# A minibinder for a putative pre-16S rRNA nuclease

The target is a putative pre-16S rRNA nuclease from unclassified Candidatus Saccharibacteria, possibly a single domain of it.

Target sequence: MIRIVMILAIDWGKKRMGCARADARARLPEPFGSFVHDDDIFQQIRSTVKAQQVGIIVVGLPRNMSGEETRQSREVRRFVAELKNQLQCPIVLQDETLTSHYTGELRQRFPHADTDSLAATLILGDYLQSI

Starting binder sequence: DESEEEEEAYLAFLLMLINALARTLREYKNGEASREDVERHLKYAKNEYEEYLEEMAEAGVDAPEVDEAIEEILKALAEALKQ

Backbone model:
């Protein structure tokens, strides 16, 4: 039997993390809720990876308007380093380009999604377009 | 309908894994990823490829040209890591 594998995107935040997913075939990113960033964050992600059959994780890497990494970028990289210790699947950093032309369209398509999950949806959409 | 689409979805996922591996290898060459990161991705991609082959065999699907292409790509990426 052939399984379907999901791609998960995470918009890292100090207090909350937005989540989005896409089926490998459909390549249609959709918001998938958020996590509270507390001591259980890695367990929550591991559980989601298992439950959703996630095979690739995409994490947004923020950059300032000059395209440079920031203090938040370093926190994201530390988060990713630990996530790699917890999981076997590939974890890819996606530069957060401020091509937010999608923002209005995503809100129209997903009017009830929280802001963090929409941000993760943008990250995933950008990743899927780059490959 | 669903069986063939699921096979195509798994192949699409496998090709996405190969793309992610190539990106990680590029980052390694640029000093932005560790050798361990590339090795982890390569092992994962090879395991998923073996799963793909098993699923195709169980479904009675034979696509040797596709299989050979994927094997050559994985081999080339593994060799590039050694450079």
């Amino acid at each position: 039997m052939i399984r379907i594998v999901m791609i998960l995107a995470i918009d890292w935040g100090k207090k909350r993390m937005g989540c989005a997913r896409a089926d490998a075939r459909a390549r249609l990113p959709e918001p998938f809720g958020s996590f509270v960033h507390d001591d259980d964050i890695f367990q929550q992600i591991r559980s989601t990876v298992k439950a959703q059959q996630v095979g690739i994780i995409v994490v947004g890497l923020p950059r300032n308007m000059s395209g440079e990494e920031t203090r938040q970028s370093r926190e994201v990289r530390r988060f990713v380093a630990e996530l790699k210790n917890q999981l076997q699947c590939p974890i890819v950093l996606q530069d957060e380009t401020l091509t937010s032309h999608y923002t209005g369209e995503l809100r129209q398509r997903f009017p009830h999604a929280d802001t963090d999950s929409l941000a993760a949806t943008l990250i995933l959409g950008d990743y899927l377009q780059s490959i | 309908d669903e069986s063939e689409e699921e096979e195509e979805a798994y192949l699409a996922f496998l090709l996405m894994l190969i793309n992610a591996l190539a990106r990680t290898l590029r980052e390694y060459k640029n000093g932005e990823a560790s050798r361990e990161d590339v090795e982890r991705h390569l092992k994962y991609a090879k395991n998923e490829y073996e799963e793909y082959l098993e699923e195709m065999a169980e479904a009675g699907v034979d696509a040797p040209e596709v299989d050979e292409a994927i094997e050559e790509i994985l081999k080339a990426l593994a060799e590039a890591l050694k450079q």

All structures here are computed, so every effect on binding is a prediction rather than a measurement.

## The target's N-terminal segment and the loop around C89

The first variant, binder mutations Y10W and E32I, is computed to be strongly favorable. On helix 1, Y10 lay against target I2 and V5, whereas W10 rests on target R3, plausibly because a broad indole suits arginine's flat end. In a binder loop, E32 grazed target R77, and I32 has no lasting partner. Neither mutation is isolated, and both carry forward.

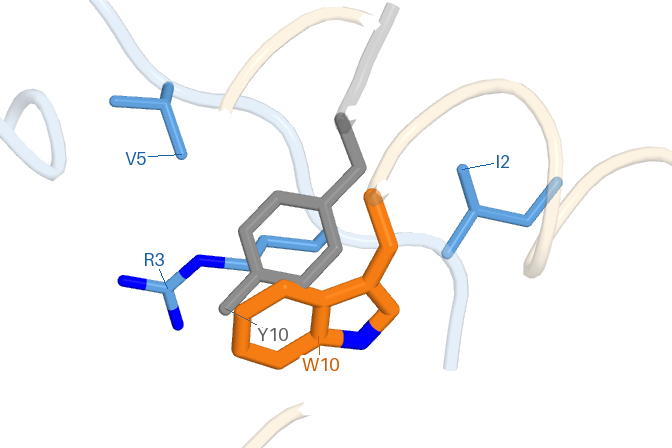
Y10W beside target I2, R3 and V5, with the old side chain gray, the new one orange and target residues blue. Each close-up shows one of several predicted models, with close polar atoms joined by dashes; the description keeps to bonds found in a majority of the models.

L17T with R40I is computed to be strongly unfavorable against the best design so far. The smaller, polar T17 nearly loses leucine's contact with target I56. On helix 2, R40 leaned on target K84 and hydrogen-bonded to the backbone of L87 and C89, which isoleucine's side chain cannot do. Either loss could matter.

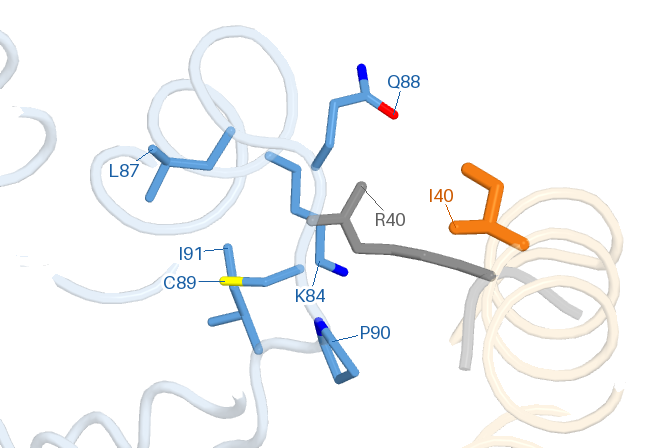
R40I beside target K84 and L87 through I91.

Pairing E5D with E48A is computed to be highly unfavorable. D5 still meets target I2, but A48 gives up a salt bridge to target R3. Binder E51 pairs with that arginine instead, apparently without compensating.

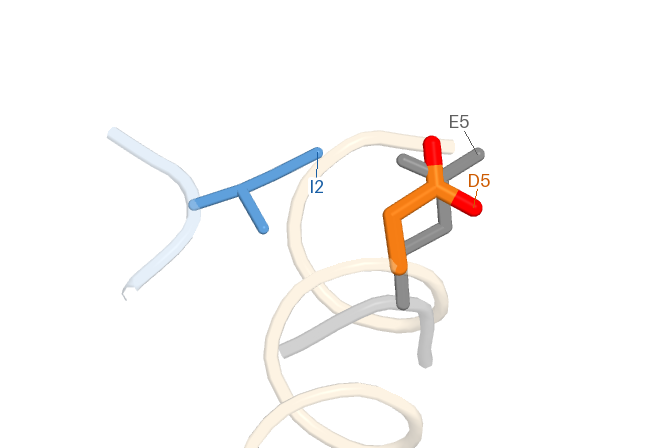
E5D beside target I2.

## Helix 1 and both ends of the target chain

E5A, R23G and E48D together are computed to be strongly unfavorable, and the binder cannot be placed reliably. R23 had hydrogen-bonded to target Q94, S130 and the L93 backbone while lying against Y127 and I131. Glycine removes that side chain and tends to destabilize helices, though the other mutations may contribute.

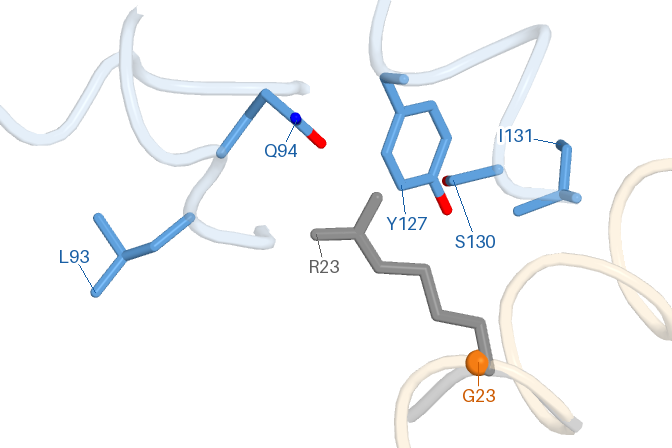
R23G, laid onto the earlier design's pose, with target L93, Q94, Y127, S130 and I131.

A variant with F13E and R40F is computed to be unfavorable. F13 touched target R3, V5 and G55; E13 keeps V5 and forms a salt bridge with R3. F40 covers target Q88, C89 and P90 but lacks arginine's hydrogen bonds to the backbone. This variant alone cannot separate the effects.

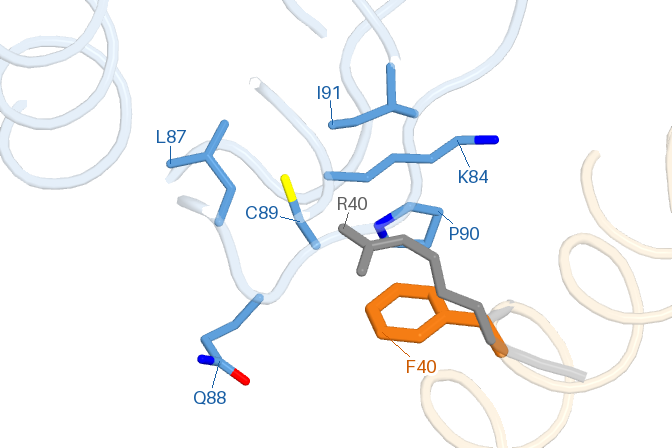
R40F near target K84, L87, Q88, C89 and P90.

Combining E5F with E48D is computed to be very unfavorable, leaving no trustworthy binding arrangement. E5 had contacted target I2, and E48 had paired with target R3. A shorter aspartate might fail to reach the arginine, or the bulky ring might fit poorly.

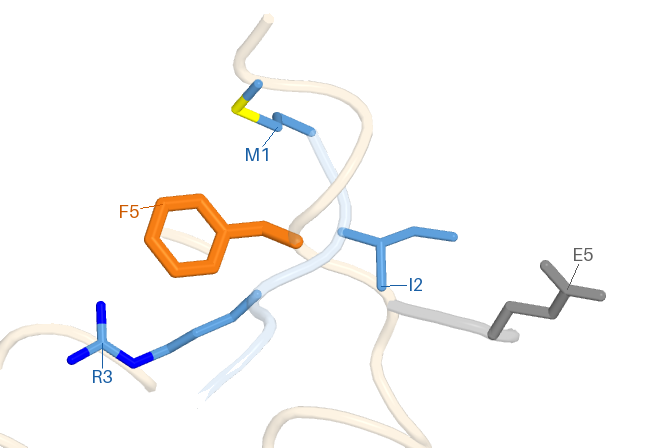
E5F, overlaid on the earlier design's pose, with target M1, I2 and R3.

The set A9E, N19I and R23Q is computed to be strongly unfavorable. E9 reaches target I2 and R25, which alanine only brushed, but brings its negative charge near target D23. I19 meets target I131 as asparagine did. Binder Q23 holds none of arginine's contacts, so both repulsion and lost hydrogen bonds are plausible causes.

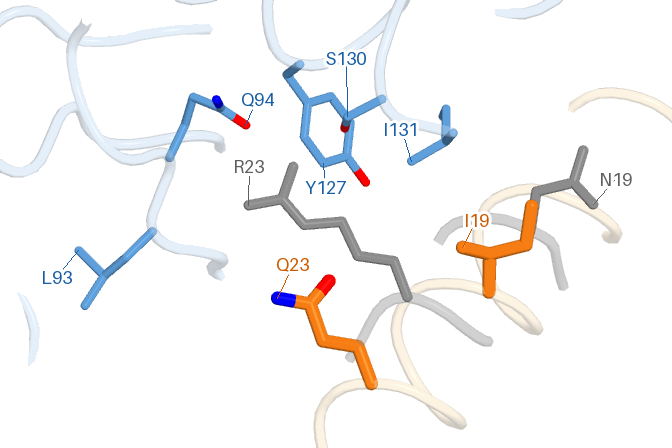
R23Q and N19I with target L93, Q94, Y127, S130 and I131.

On its own, W10T is computed to be unfavorable. Threonine hardly reaches target R3, where tryptophan rested, and binder E5 loses target I2. New contacts between binder E6 and target M1 seem insufficient to replace the large ring.

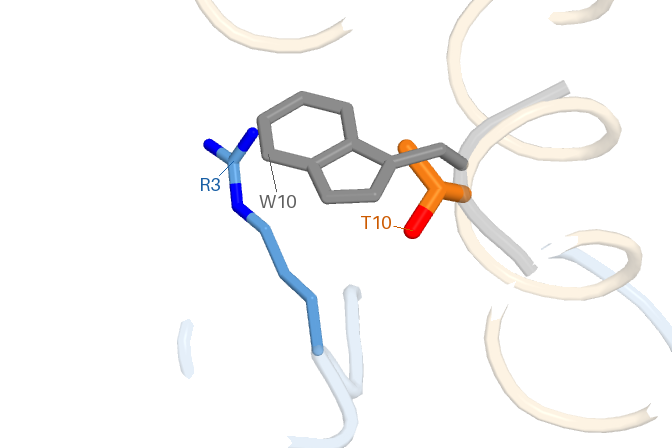
W10T beside target R3.

F13E with R23S is computed to be unfavorable. E13 again pairs with target R3, while S23 merely skims target I131 and loses the hydrogen bonds to L93, Q94 and S130. Serine is polar but probably too short to span this gap.

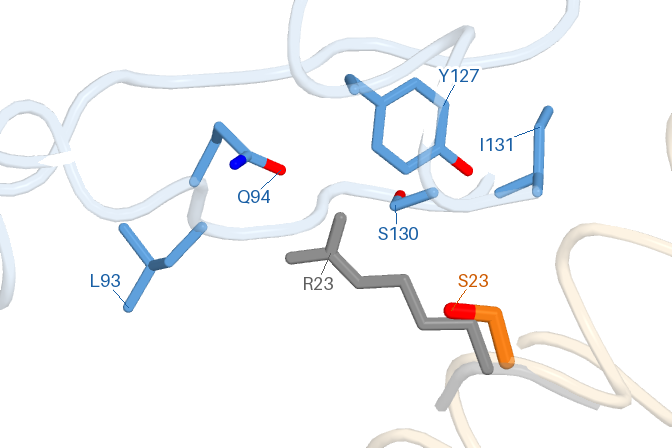
R23S with target L93, Q94, Y127, S130 and I131.

F13E with K46R is computed to be favorable, and both join the best design so far. E13 trades the aromatic contact with target R3 for a salt bridge and keeps target V5, while position 46 has no stable contact before or after. F13E is never tested alone, but this result suggests that R40F and R23S caused the setbacks in its earlier pairings.

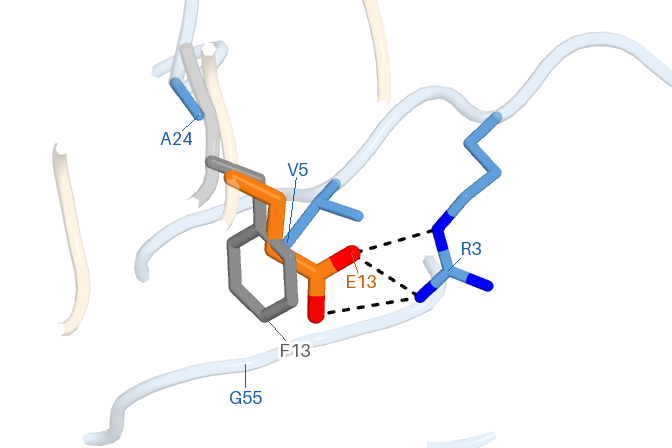
F13E with target R3, V5, A24 and G55.

## The hydrophobic patch at target I7, A24 and I56

M16Y is computed to be strongly unfavorable. Tyrosine retains methionine's contacts with target I7, A24 and I56 and adds I131, so lost contacts do not explain the result. A rigid ring with a hydroxyl may suit this nonpolar patch less than a flexible chain does.

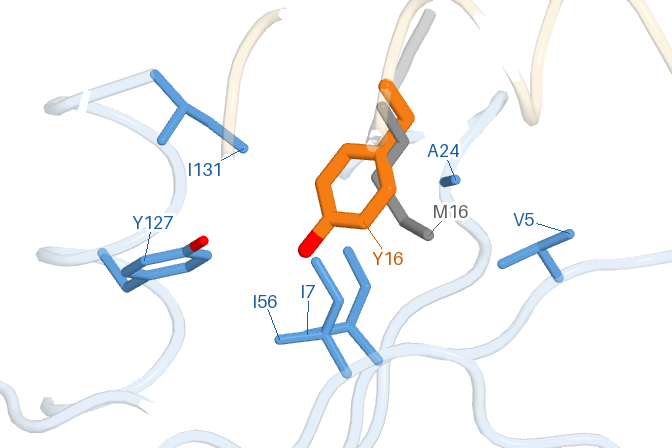
M16Y among target V5, I7, A24, I56, Y127 and I131.

At the same position, M16L is computed to be unfavorable. Leucine meets the same target residues as methionine, so the contacts offer no explanation, although its branched shape may fit less easily.

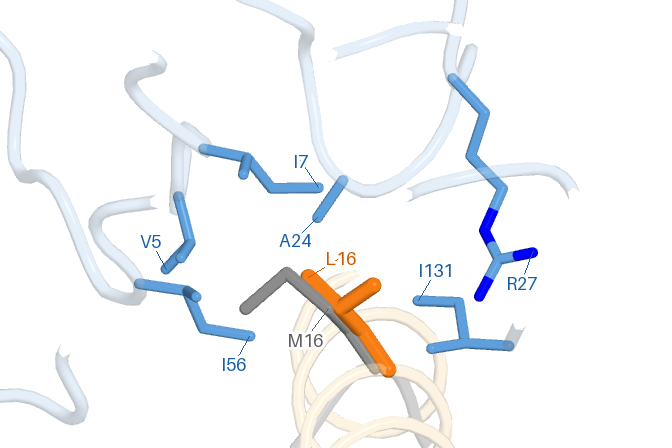
M16L among target V5, I7, A24, R27, I56 and I131.

## Helix 2 and the target loop around P90

Together, H41F and Y44N are computed to be highly unfavorable, with no dependable placement of the binder. H41 had sat against target P90, and Y44 across target Q88, C89 and P90. Aromatic rings pair well with proline, so losing tyrosine is a plausible cause, but H41F may also matter.

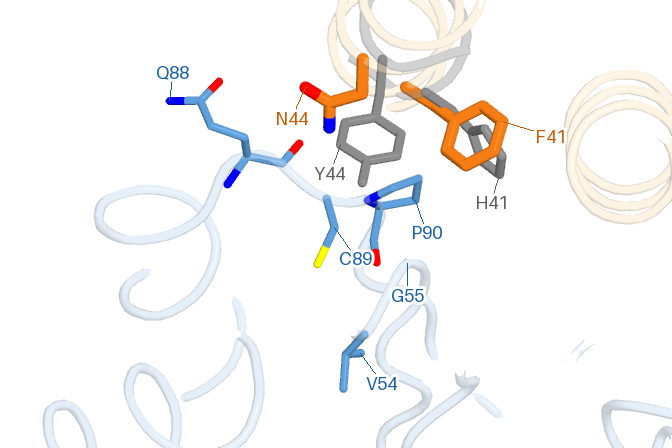
Y44N and H41F, laid onto the earlier design's pose, with target V54, G55, Q88, C89 and P90.

The combination of E6D, N19I and R40S is computed to be strongly unfavorable. Position 6 stays at the fringe, and position 19 keeps target I131. S40 only grazes target Q88, giving up arginine's hydrogen bonds to the backbone of K84, L87 and C89. That loss is the likeliest cause, consistent with the R40I and R40F variants.

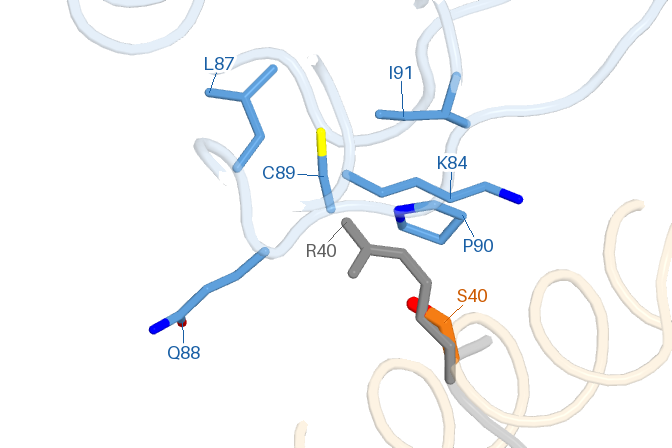
R40S beside target K84 and L87 through I91.

## The target loop bearing R25 and R27

L15D is computed to be favorable and carries forward. Leucine had no steady partner, whereas aspartate forms a salt bridge with target R27. Because the mutation comes alone, the gain belongs to it, probably through this charge pairing.

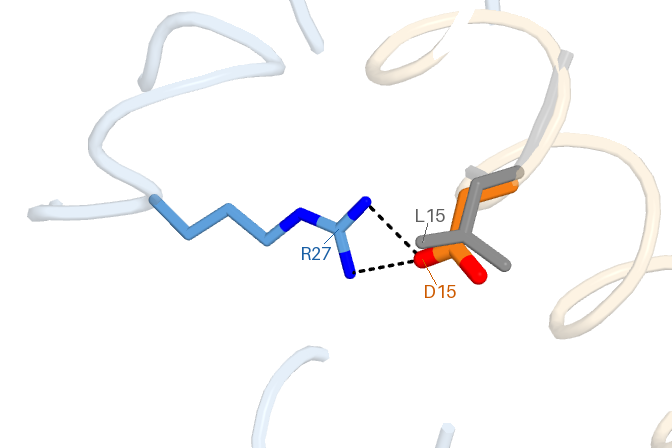
L15D beside target R27.

E8M, A9N and M16L are jointly computed to be favorable, and all are kept. M8 lies along target R25 in place of a salt bridge, which binder E5 now supplies. N9 retains contact with target R3 and adds hydrogen bonds to its backbone and to R25. L16 keeps the hydrophobic patch and also touches target R27. Since M16L alone was unfavorable, its companions may provide the gain, though leucine could behave differently beside binder D15.

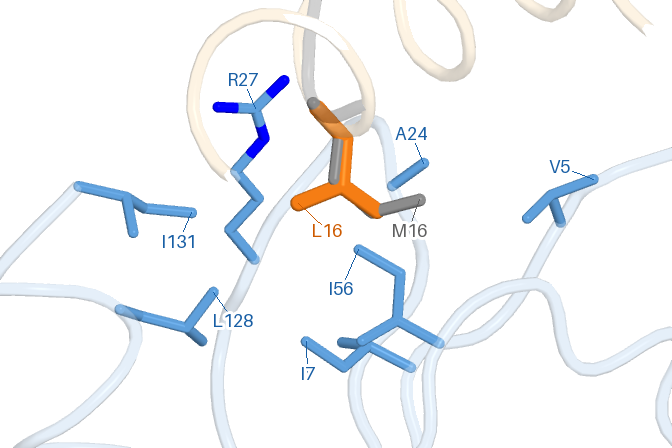
M16L among target V5, I7, A24, R27, I56, L128 and I131.

## The whole interface

The best design overall carries E8M, A9N, Y10W, F13E, L15D, M16L, E32I and K46R. It is computed to be strongly favorable relative to the start, with a confidently predicted interface.

Final binder sequence: DESEEEEMNWLAELDLLINALARTLREYKNGIASREDVERHLKYARNEYEEYLEEMAEAGVDAPEVDEAIEEILKALAEALKQ

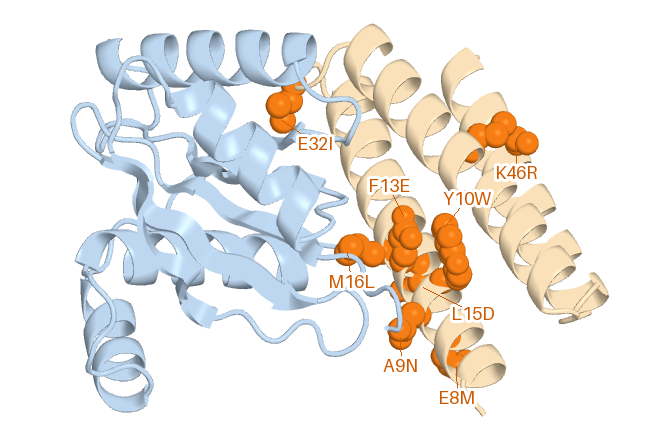
The final complex, with the target pale blue, the binder pale orange and side chains that differ from the start as orange spheres.

The predictions favor a binder that complements the target's arginines: acidic E13 and E48 with a large ring at position 10 for target R3, E5 and hydrogen-bonding N9 for target R25, and D15 for target R27. For the patch around target I56, they favor aliphatic side chains at binder positions 16 and 17, with methionine ahead of leucine at 16 in the direct comparison.

They also favor long hydrogen-bond donors, binder R23 and R40, that reach the target's backbone, and the rings of H41 and Y44 against target P90. Every variant replacing these is computed to be unfavorable, although each includes another mutation. The models argue against shortening those arginines or E48, against a small residue at position 10, and against tyrosine at position 16.